The target is an acyl carrier protein from Actinomycetota, a small protein of the kind that shuttles growing acyl chains between enzymes. Its site spans helices and loops, with hydrophobic side chains amid many acidic ones.

Target sequence: MALSQADVLAGIKEIVEEVAGIPAASIELDKNFTEDLEVDSLSMVEVVVACEERFGVKIPDEKVTELATVGDAVNFIVNAAA

Starting binder, an antibody Fv: VH: QVQLQQSGAELAKPGASVNLSCKASGYTSDNYVTHWVKQRPGQGLEWIGYILQRYGLVSYNQQFKDKATLTADKSSSTAYMQLSRLTYEDSSVYYCARHDKDTTDSSVRLDVWGTGTTVTVSS VL: DVLMTQIPLSLPVSLGDQASISCRSSQNLLPRRGNKHLEWYLQKPGQSPKLLIYKVSNRASGVPDRFSGSGSGTDFTLKISRVEAEDLGVYYCFQSATSTKTFGSGTKLEIK

Predicted structure:
Amino acid sequence: MALSQADVLAGIKEIVEEVAGIPAASIELDKNFTEDLEVDSLSMVEVVVACEERFGVKIPDEKVTELATVGDAVNFIVNAAA
Amino acid sequence: QVQLQQSGAELAKPGASVNLSCKASGYTSDNYVTHWVKQRPGQGLEWIGYILQRYGLVSYNQQFKDKATLTADKSSSTAYMQLSRLTYEDSSVYYCARHDKDTTDSSVRLDVWGTGTTVTVSS
Amino acid sequence: DVLMTQIPLSLPVSLGDQASISCRSSQNLLPRRGNKHLEWYLQKPGQSPKLLIYKVSNRASGVPDRFSGSGSGTDFTLKISRVEAEDLGVYYCFQSATSTKTFGSGTKLEIK
């Protein structure tokens, strides 16, 4: 099933809110996971795994360290699901 | 089963660096997290930081960020901690401890501990 | 950083007594994840710490049912219903709710 950016962003917001306790409303494409949202490394890995399960994609280990912003994650997931 | 083997005691002079190792055995994947903990003689436990073995990602207690450097060697299942610019206050037992990273559970349950490495800083 | 304060610092007991150890955090540990981020450890003399309780109230493998944990928010308690000689040592709470993980100050359980 093709995923839109809006669908992926909405899903990421829910996952990050549940994993890290960050209000979904404060999660925007330009936010950096660690610097702006204060998601630590353990939580970031948990978010990645939840995203793989939710969206049916695989996020390679080397990519985990490269997904700095929410927008980076959305773009990767939309492209991986295509 | 799962065991953490820590390197032997270190005797060092002020200003030097030491490298401590923590080798994991008996595990089935590289998806685990190695934590480091300091305990001064007769004192409590201080959390230093962790390294995610699989990813090489680290996190530090701010108080140890300029003291400790955490690395990992995936091929030997070994985590390392370098302590730099040693002072007498760095004389302690240093433990490594680990937990498996669960996809649905981010709680830190340190269920396997090494026996500790004693570092003595003296002139 | 989150401060974890334990009370008492020293707890002398007789064998068979109930013991209760408090741990208070300087901020709420359970905002969205429930009570997942609080553990208890026992360090017996001359030994490495051992996990007793994880996620506030779950006993680790091999831990006798006389140990129980409870609490929420900022206040957490470890209880030992009938203290045995093998329970001697220092008890630490540990929080992992924030990026800097923090051990409590420790409570030494001593047999009179």
């Amino acid at each position: 099933m093709a995923l839109s950016q809006a669908d992926v962003l909405a899903g990421i917001k829910e996952i990050v809110e549940e994993v890290a306790g960050i209000p979904a409303a404060s999660i925007e494409l330009d936010k950096n996971f660690t610097e702006d949202l204060e998601v630590d490394s353990l939580s970031m890995v948990e978010v990645v795994v939840a995203c793989e399960e939710r969206f049916g994609v695989k996020i390679p280990d080397e990519k985990v360290t490269e997904l700095a912003t929410v927008g980076d994650a959305v773009n990767f997931i939309v492209n991986a699901a295509a | 089963q799962v065991q953490l083997q820590q390197s032997g005691a270190e005797l060092a002079k002020p200003g030097a660096s030491v490298n401590l190792s923590c080798k994991a055995s008996g595990y089935t994947s590289d998806n685990y997290v190695t934590h480091w903990v300091k305990q001064r003689p007769g004192q409590g436990l201080e959390w230093i930081g962790y390294i995610l073995q699989r990813y090489g990602l680290v996190s530090y207690n701010q108080q140890f960020k300029d003291k400790a450097t955490l690395t990992a060697d995936k091929s030997s299942s070994t985590a390392y901690m370098q302590l730099s610019r040693l002072t007498y206050e760095d004389s302690s037992v240093y433990y490594c401890a680990r937990h498996d990273k669960d996809t649905t559970d981010s709680s830190v349950r340190l269920d396997v501990w090494g026996t500790g490495t004693t570092v003595t800083v003296s002139s | 950083d989150v401060l974890m304060t334990q009370i008492p610092l020293s707890l002398p007991v007789s064998l068979g007594d109930q013991a209760s150890i408090s741990c208070r955090s300087s901020q709420n540990l359970l905002p969205r994840r429930g009570n997942k981020h609080l553990e208890w450890y026992l360090q017996k003399p001359g030994q490495s710490p051992k996990l007793l309780i994880y996620k506030v109230s779950n006993r680790a493998s091999g831990v006798p049912d006389r140990f129980s944990g409870s609490g929420s928010g900022t206040d957490f308690t470890l209880k030992i219903s009938r203290v045995e000689a093998e329970d001697l040592g220092v008890y630490y709470c540990f929080q992992s709710a924030t990026s800097t993980k923090t051990f409590g100050s420790g409570t030494k359980l001593e047999i009179k």

Numbering runs sequentially along each chain. The site centers on target Ser41, Leu42 and Val45, bordered by Glu17 to Gly21, Glu38 to Asp40, Glu46, Asp61, Val64 and Thr65. Every structure and binding effect here is computed, not measured. Each variant is built on and compared with the baseline, the best design so far.

## Variant 1

Problem: Evaluate heavy-chain Y50V with D105I: is the predicted binder better, worse or equivalent?

Solution: Far worse, with no reliable pose. Heavy-chain Tyr50, in CDR-H2, packs against target Ser41 and Leu42 and hydrogen-bonds to the Leu42 backbone, while Asp105, in CDR-H3, only grazes target Glu46. Valine lacks tyrosine's reach and hydroxyl, a plausible cause, though neither swap is tested alone.

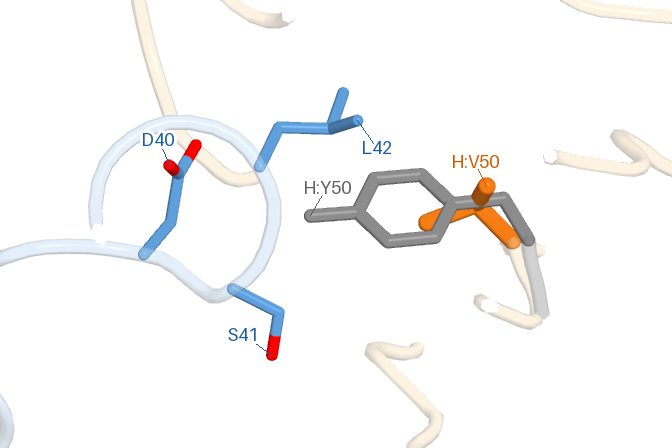
Heavy-chain Y50V is overlaid on the earlier pose, with the old side chain gray, the new one orange, and target Asp40, Ser41 and Leu42 blue. Dashes in these pictures mark polar contacts in a single prediction; only those that persist from model to model count as bonds in the text.

## Variant 2

Problem: Is heavy-chain L57I predicted to reinforce the interaction?

Solution: No, it is likely left as is. In CDR-H2, leucine rests against target Ser41 and Thr65, whereas isoleucine keeps only Thr65. Either hydrophobic shape seems adequate.

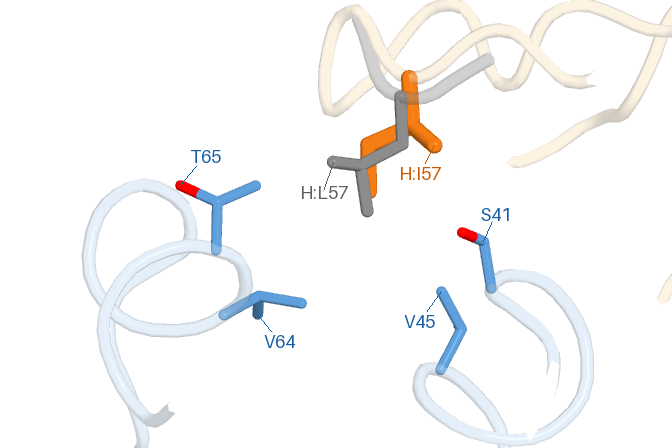
Heavy-chain L57I appears with target Ser41, Val45, Val64 and Thr65.

## Variant 3

Problem: Suppose heavy-chain L57I and light-chain S99I go in together. Would that be a predicted upgrade?

Solution: Yes, an upgrade, and both enter the baseline. Heavy-chain Ile57 again meets only target Thr65. In CDR-L3, Ser99 just brushes target Asp40, but Ile99 packs against Glu38 and Asp40. Since L57I alone is neutral, the gain probably comes from this larger side chain covering the target loop.

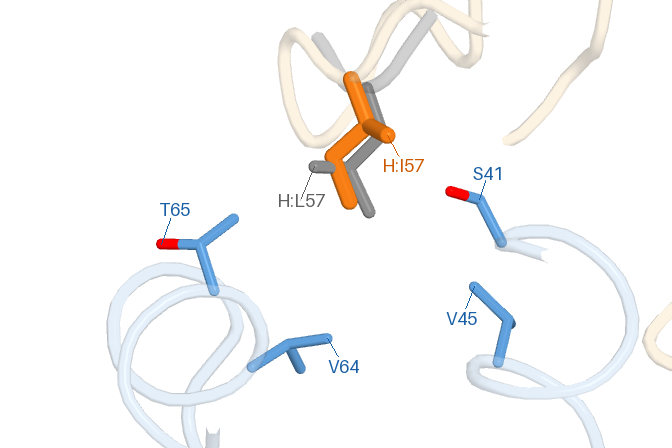
Heavy-chain L57I is shown beside target Ser41, Val45, Val64 and Thr65.

## Variant 4

Problem: Evaluate heavy-chain Y55N, I57N and T104V with light-chain P31S: is the predicted binder better, worse or equivalent?

Solution: Far worse, and its placement is uncertain. In the baseline, heavy-chain Tyr55 of CDR-H2 covers target Val45, Asp61 and Val64, and Ile57 meets Thr65. Heavy-chain Thr104 and light-chain Pro31 are peripheral. Small polar asparagines may cover this partly hydrophobic patch poorly, but the causes cannot be separated.

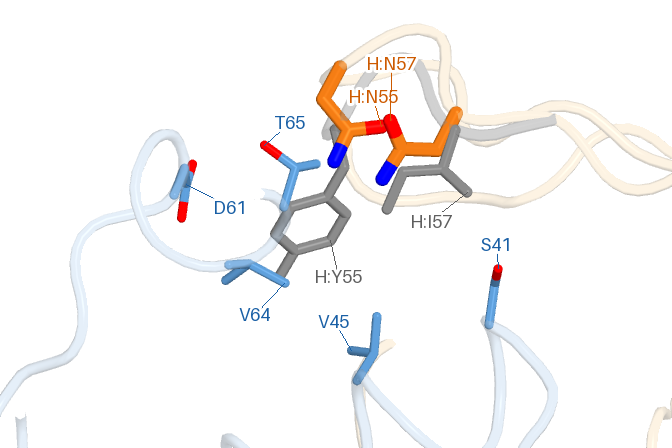
Heavy-chain Y55N and I57N are overlaid on the earlier pose near target Val45, Asp61, Val64 and Thr65.

## Variant 5

Problem: Are heavy-chain V33I, L52S and S106N with light-chain R32T predicted to reinforce the interaction?

Solution: No, it is likely badly undermined, and no dependable pose emerges. Heavy-chain Val33 (CDR-H1), Leu52 (CDR-H2) and Ser106 (CDR-H3) all touch target Leu42 in the baseline, while light-chain Arg32 skims target Ala20. Reshaping so much around Leu42 may spoil the fit.

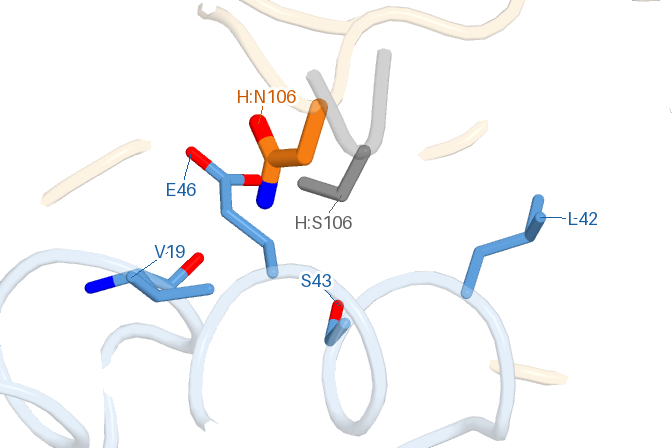
Heavy-chain S106N is overlaid on the earlier pose near target Leu42, Ser43 and Glu46.

## Variant 6

Problem: Suppose heavy-chain Y55F and light-chain P31I go in. Would that be a predicted upgrade?

Solution: No, more of a wash. Phenylalanine keeps tyrosine's packing against target Val45, Asp61 and Val64, suggesting that the ring matters more than the hydroxyl. Light-chain Ile31, in CDR-L1, loses proline's faint touch on target Gly21.

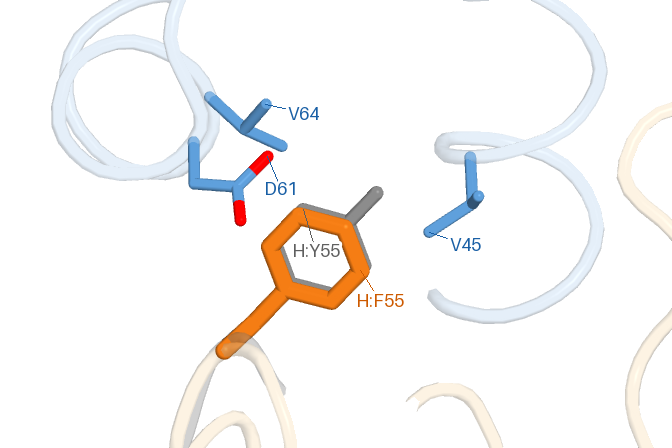
Heavy-chain Y55F appears with target Val45, Asp61 and Val64.

## Variant 7

Problem: Evaluate heavy-chain S106N alone: is the predicted binder better, worse or equivalent?

Solution: Equivalent. Asparagine retains the packing on target Leu42 and the backbone hydrogen bond to Glu46, and trades packing on Ser43 for a hydrogen bond. This swap alone therefore does not explain variant 5.

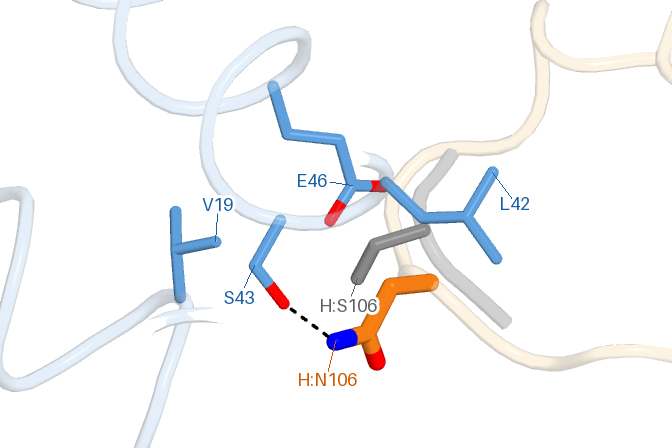
Heavy-chain S106N appears with target Leu42, Ser43 and Glu46.

## Variant 8

Problem: Are heavy-chain L52V and V108D predicted to reinforce the interaction?

Solution: No, it is likely severely undermined, with no trustworthy pose. Heavy-chain Leu52 packs against target Leu42, which Val108 of CDR-H3 lightly touches. Valine may fall short, and aspartate brings negative charge toward a hydrophobic spot on an acidic target. Either could be responsible.

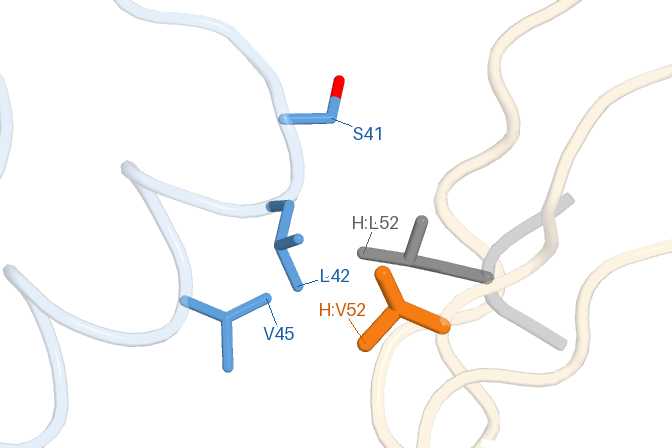
Heavy-chain L52V is overlaid on the earlier pose near target Ser41, Leu42 and Val45.

## Variant 9

Problem: Suppose heavy-chain L52Q goes in. Would that be a predicted upgrade?

Solution: No, a steep downgrade that leaves the pose unresolved. Here a single swap puts a polar amide in place of the leucine against target Leu42. With the serine and valine variants, this suggests a need for both leucine's reach and its hydrophobicity.

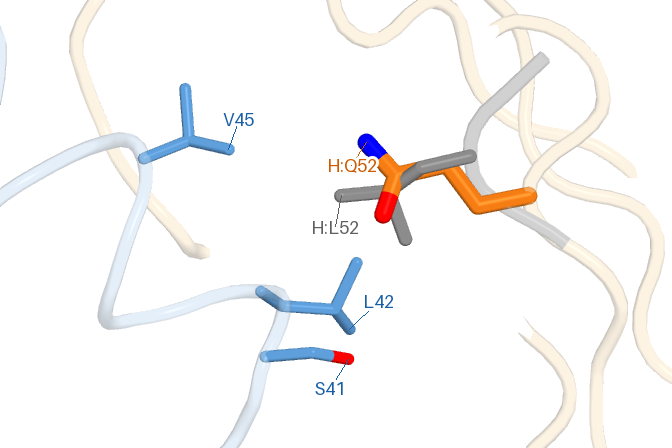
Heavy-chain L52Q is overlaid on the earlier pose near target Ser41, Leu42 and Val45.

## Variant 10

Problem: Evaluate light-chain P31V: is the predicted binder better, worse or equivalent?

Solution: Equivalent. Proline only grazes target Gly21 and valine makes no lasting contact, so little seems to be at stake.

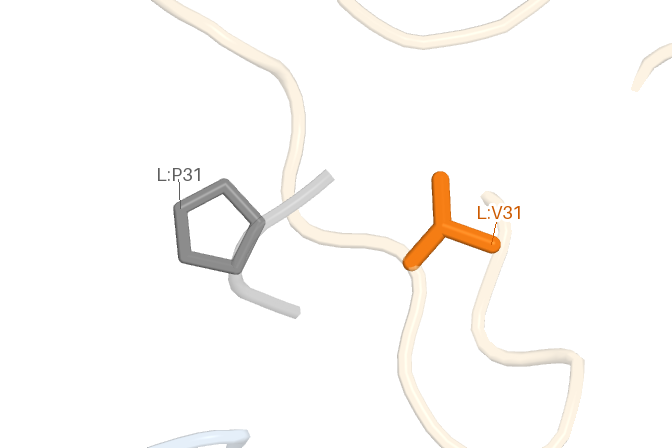
Light-chain P31V is shown with the old binder overlaid on the new pose and no target residue close enough to draw.

## Variant 11

Problem: Are heavy-chain R54Y and S106Y with light-chain P31Q and I99K predicted to reinforce the interaction?

Solution: No, it is likely greatly undermined. In CDR-H2, Tyr54 reduces arginine's salt bridge with target Asp61 to a hydrogen bond. Heavy-chain Tyr106 meets target Val19 and Glu46 instead of Leu42 and Ser43, and Val33 also loses Leu42. Light-chain Lys99 gives up isoleucine's packing on the target loop, while Gln31 stays marginal. Together these losses apparently outweigh a new hydrogen bond from heavy-chain Tyr50 to target Asp40.

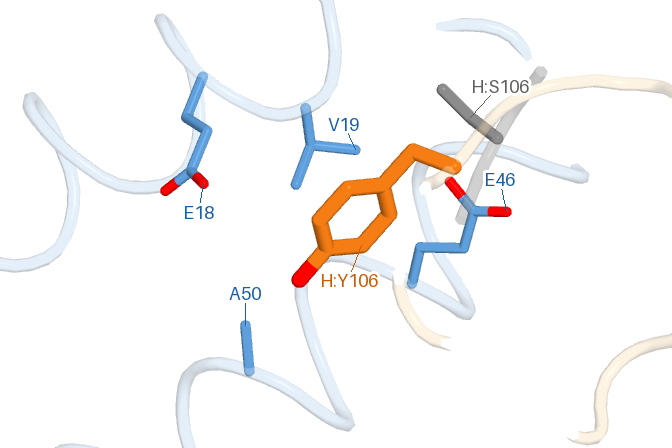
Heavy-chain S106Y is shown near target Val19 and Glu46, with the old binder overlaid on the new pose.

## Variant 12

Problem: Suppose heavy-chain T104S goes in. Would that be a predicted upgrade?

Solution: No, essentially a wash. Both side chains merely brush target Glu46 from CDR-H3, so threonine's methyl group seems dispensable.

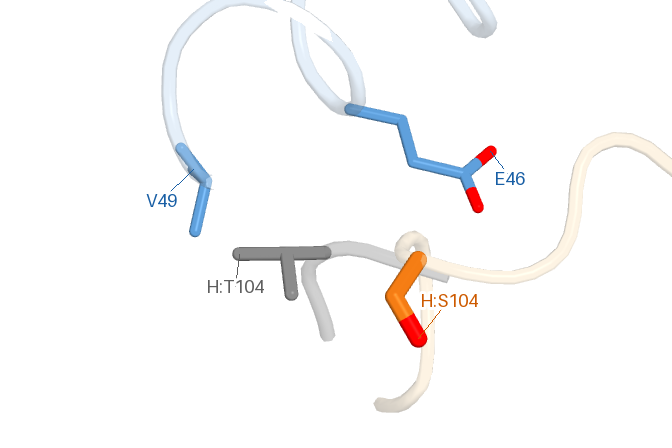
Heavy-chain T104S appears with target Glu46 and Val49.

## Variant 13

Problem: Evaluate heavy-chain S106G: is the predicted binder better, worse or equivalent?

Solution: Equivalent. Glycine gives up the packing on target Leu42 and Ser43 and the bond to Glu46. New hydrogen bonds may compensate, from heavy-chain Tyr50 to target Asp40 and from heavy-chain Lys101 to the Leu42 backbone.

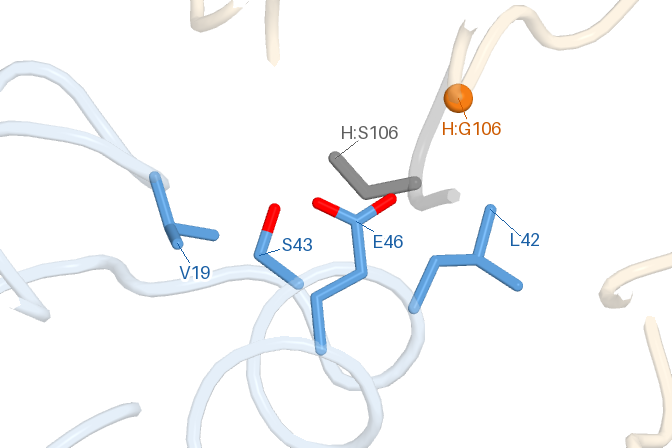
Heavy-chain S106G appears with target Leu42, Ser43 and Glu46.

## Variant 14

Problem: Is light-chain R32F predicted to reinforce the interaction?

Solution: No, it is likely unchanged. Arginine in CDR-L1 skims target Ala20, whereas phenylalanine lies against Glu17 and Gly21. A ring may gain little on such a polar edge.

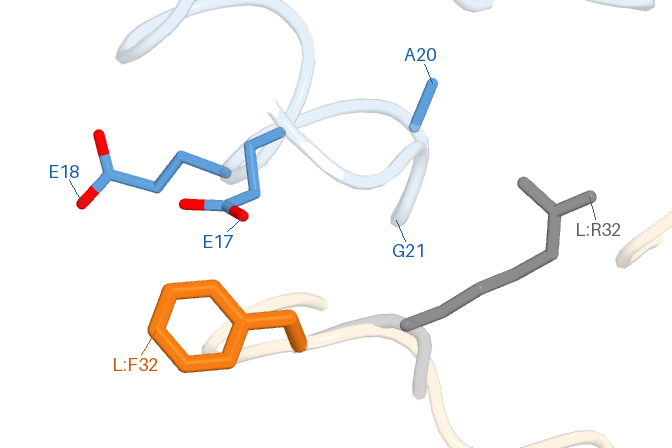
Light-chain R32F appears with target Glu17, Ala20 and Gly21.

## Variant 15

Problem: Suppose heavy-chain T104W goes in. Would that be a predicted upgrade?

Solution: No, another wash. Tryptophan replaces a faint touch on target Glu46 with packing against Val45 and Val49, and light-chain Arg33 gains target Gly21. The contacts do not explain why this brings no benefit.

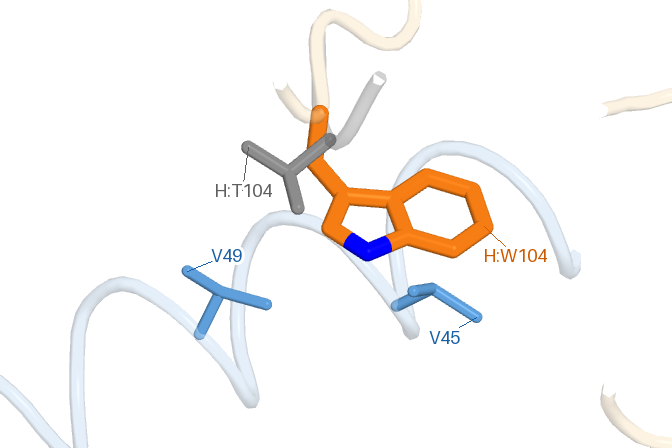
Heavy-chain T104W appears with target Val45 and Val49.

## Variant 16

Problem: Evaluate heavy-chain K101F: is the predicted binder better, worse or equivalent?

Solution: Far better, and it becomes the baseline. This CDR-H3 lysine has no stable target contact in the preceding baseline, whereas phenylalanine packs against target Leu42 and Val45. An uncharged ring probably covers this hydrophobic pair better than a flexible, charged chain. Neighbors adjust too: heavy-chain Thr103 gains target Val45, and Tyr50 bonds to target Asp40.

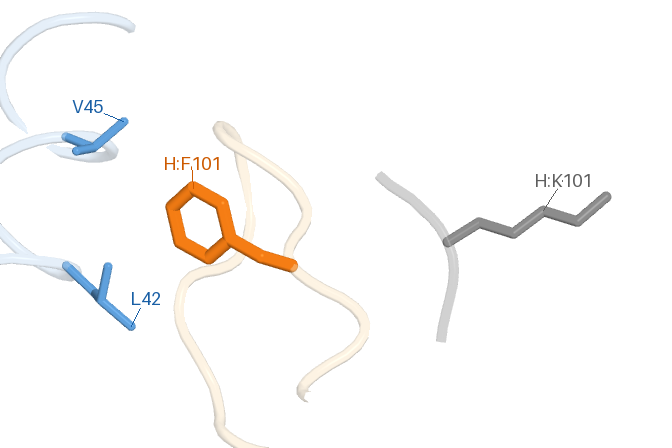
Heavy-chain K101F is shown near target Leu42 and Val45, with the old binder overlaid on the new pose.

## Variant 17

Problem: Is light-chain K36R predicted to reinforce the interaction?

Solution: No, it likely stays as is. Both residues form a salt bridge from CDR-L1 to target Glu46. Arginine adds a hydrogen bond to the target Val19 backbone, but the shared charge may be what counts.

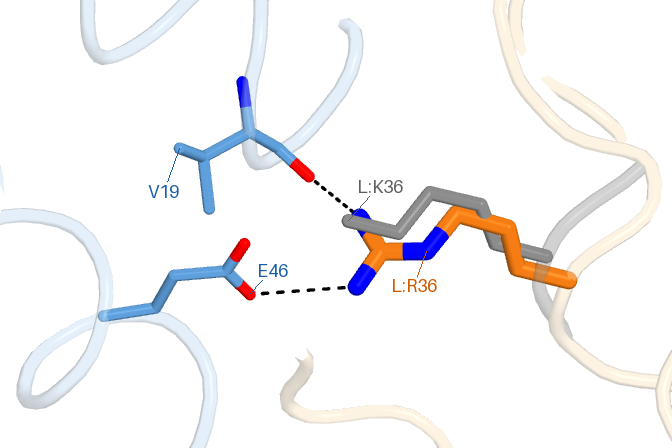
Light-chain K36R appears with target Val19 and Glu46.

## Variant 18

Problem: Suppose heavy-chain T103G and light-chain L30P, P31V and R32K go in. Would that be a predicted upgrade?

Solution: Yes, an upgrade, and all four are kept. Where light-chain Arg32 grazes target Glu17, Lys32 packs against Val19 and Ala20, forms a salt bridge with Asp40 and hydrogen-bonds to Ser43. Light-chain Pro30 and Val31 make faint new contacts, and Arg33 gains a backbone bond to target Glu18. In exchange, heavy-chain Gly103 loosens its hold on target Val45 and Val49, and light-chain Lys36 loses its salt bridge. A reseated CDR-L1 may explain the gain, but no single swap can be credited.

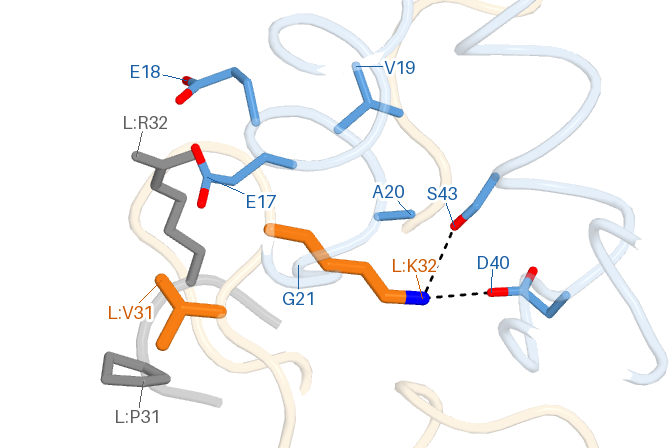
Light-chain R32K and P31V appear with target Glu17 to Gly21, Asp40 and Ser43.

## What the target favors

The best design overall is variant 18, with a confidently modeled interface and far better predicted binding than the start. It carries heavy-chain L57I, K101F and T103G and light-chain L30P, P31V, R32K and S99I.

Final sequence: VH: QVQLQQSGAELAKPGASVNLSCKASGYTSDNYVTHWVKQRPGQGLEWIGYILQRYGIVSYNQQFKDKATLTADKSSSTAYMQLSRLTYEDSSVYYCARHDFDGTDSSVRLDVWGTGTTVTVSS VL: DVLMTQIPLSLPVSLGDQASISCRSSQNLPVKRGNKHLEWYLQKPGQSPKLLIYKVSNRASGVPDRFSGSGSGTDFTLKISRVEAEDLGVYYCFQSATITKTFGSGTKLEIK

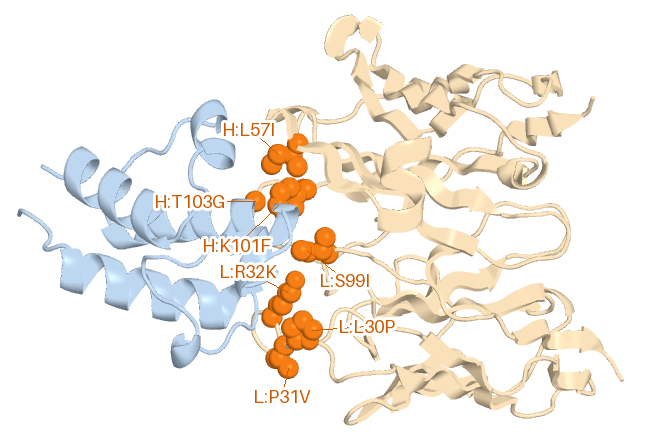
The final complex shows the target in pale blue, the binder in pale orange, and side chains differing from the start as orange spheres.

The predictions favor hydrophobic cover for target Leu42 and Val45. That means phenylalanine at heavy-chain 101, tyrosine at 50, and an aromatic ring at 55 that also reaches target Val64. They favor keeping heavy-chain Leu52, although it is not among the final model's main contacts. Leucine or isoleucine suits heavy-chain 57, and isoleucine at light-chain 99 suits the target's Glu38 to Asp40 loop.

Around this core, the models favor well-placed positive charges: heavy-chain Arg54 at target Asp61, light-chain Lys32 at Asp40, and light-chain Arg33 at Glu46. Heavy-chain 104, heavy-chain 106 and light-chain 31 tolerate several side chains.

The predictions argue most directly against a polar residue at heavy-chain 52. Shrinking the heavy-chain rings at 50 and 55, removing the charge at 54, or adding an acid near target Leu42 also looks risky, though these appear only alongside other swaps.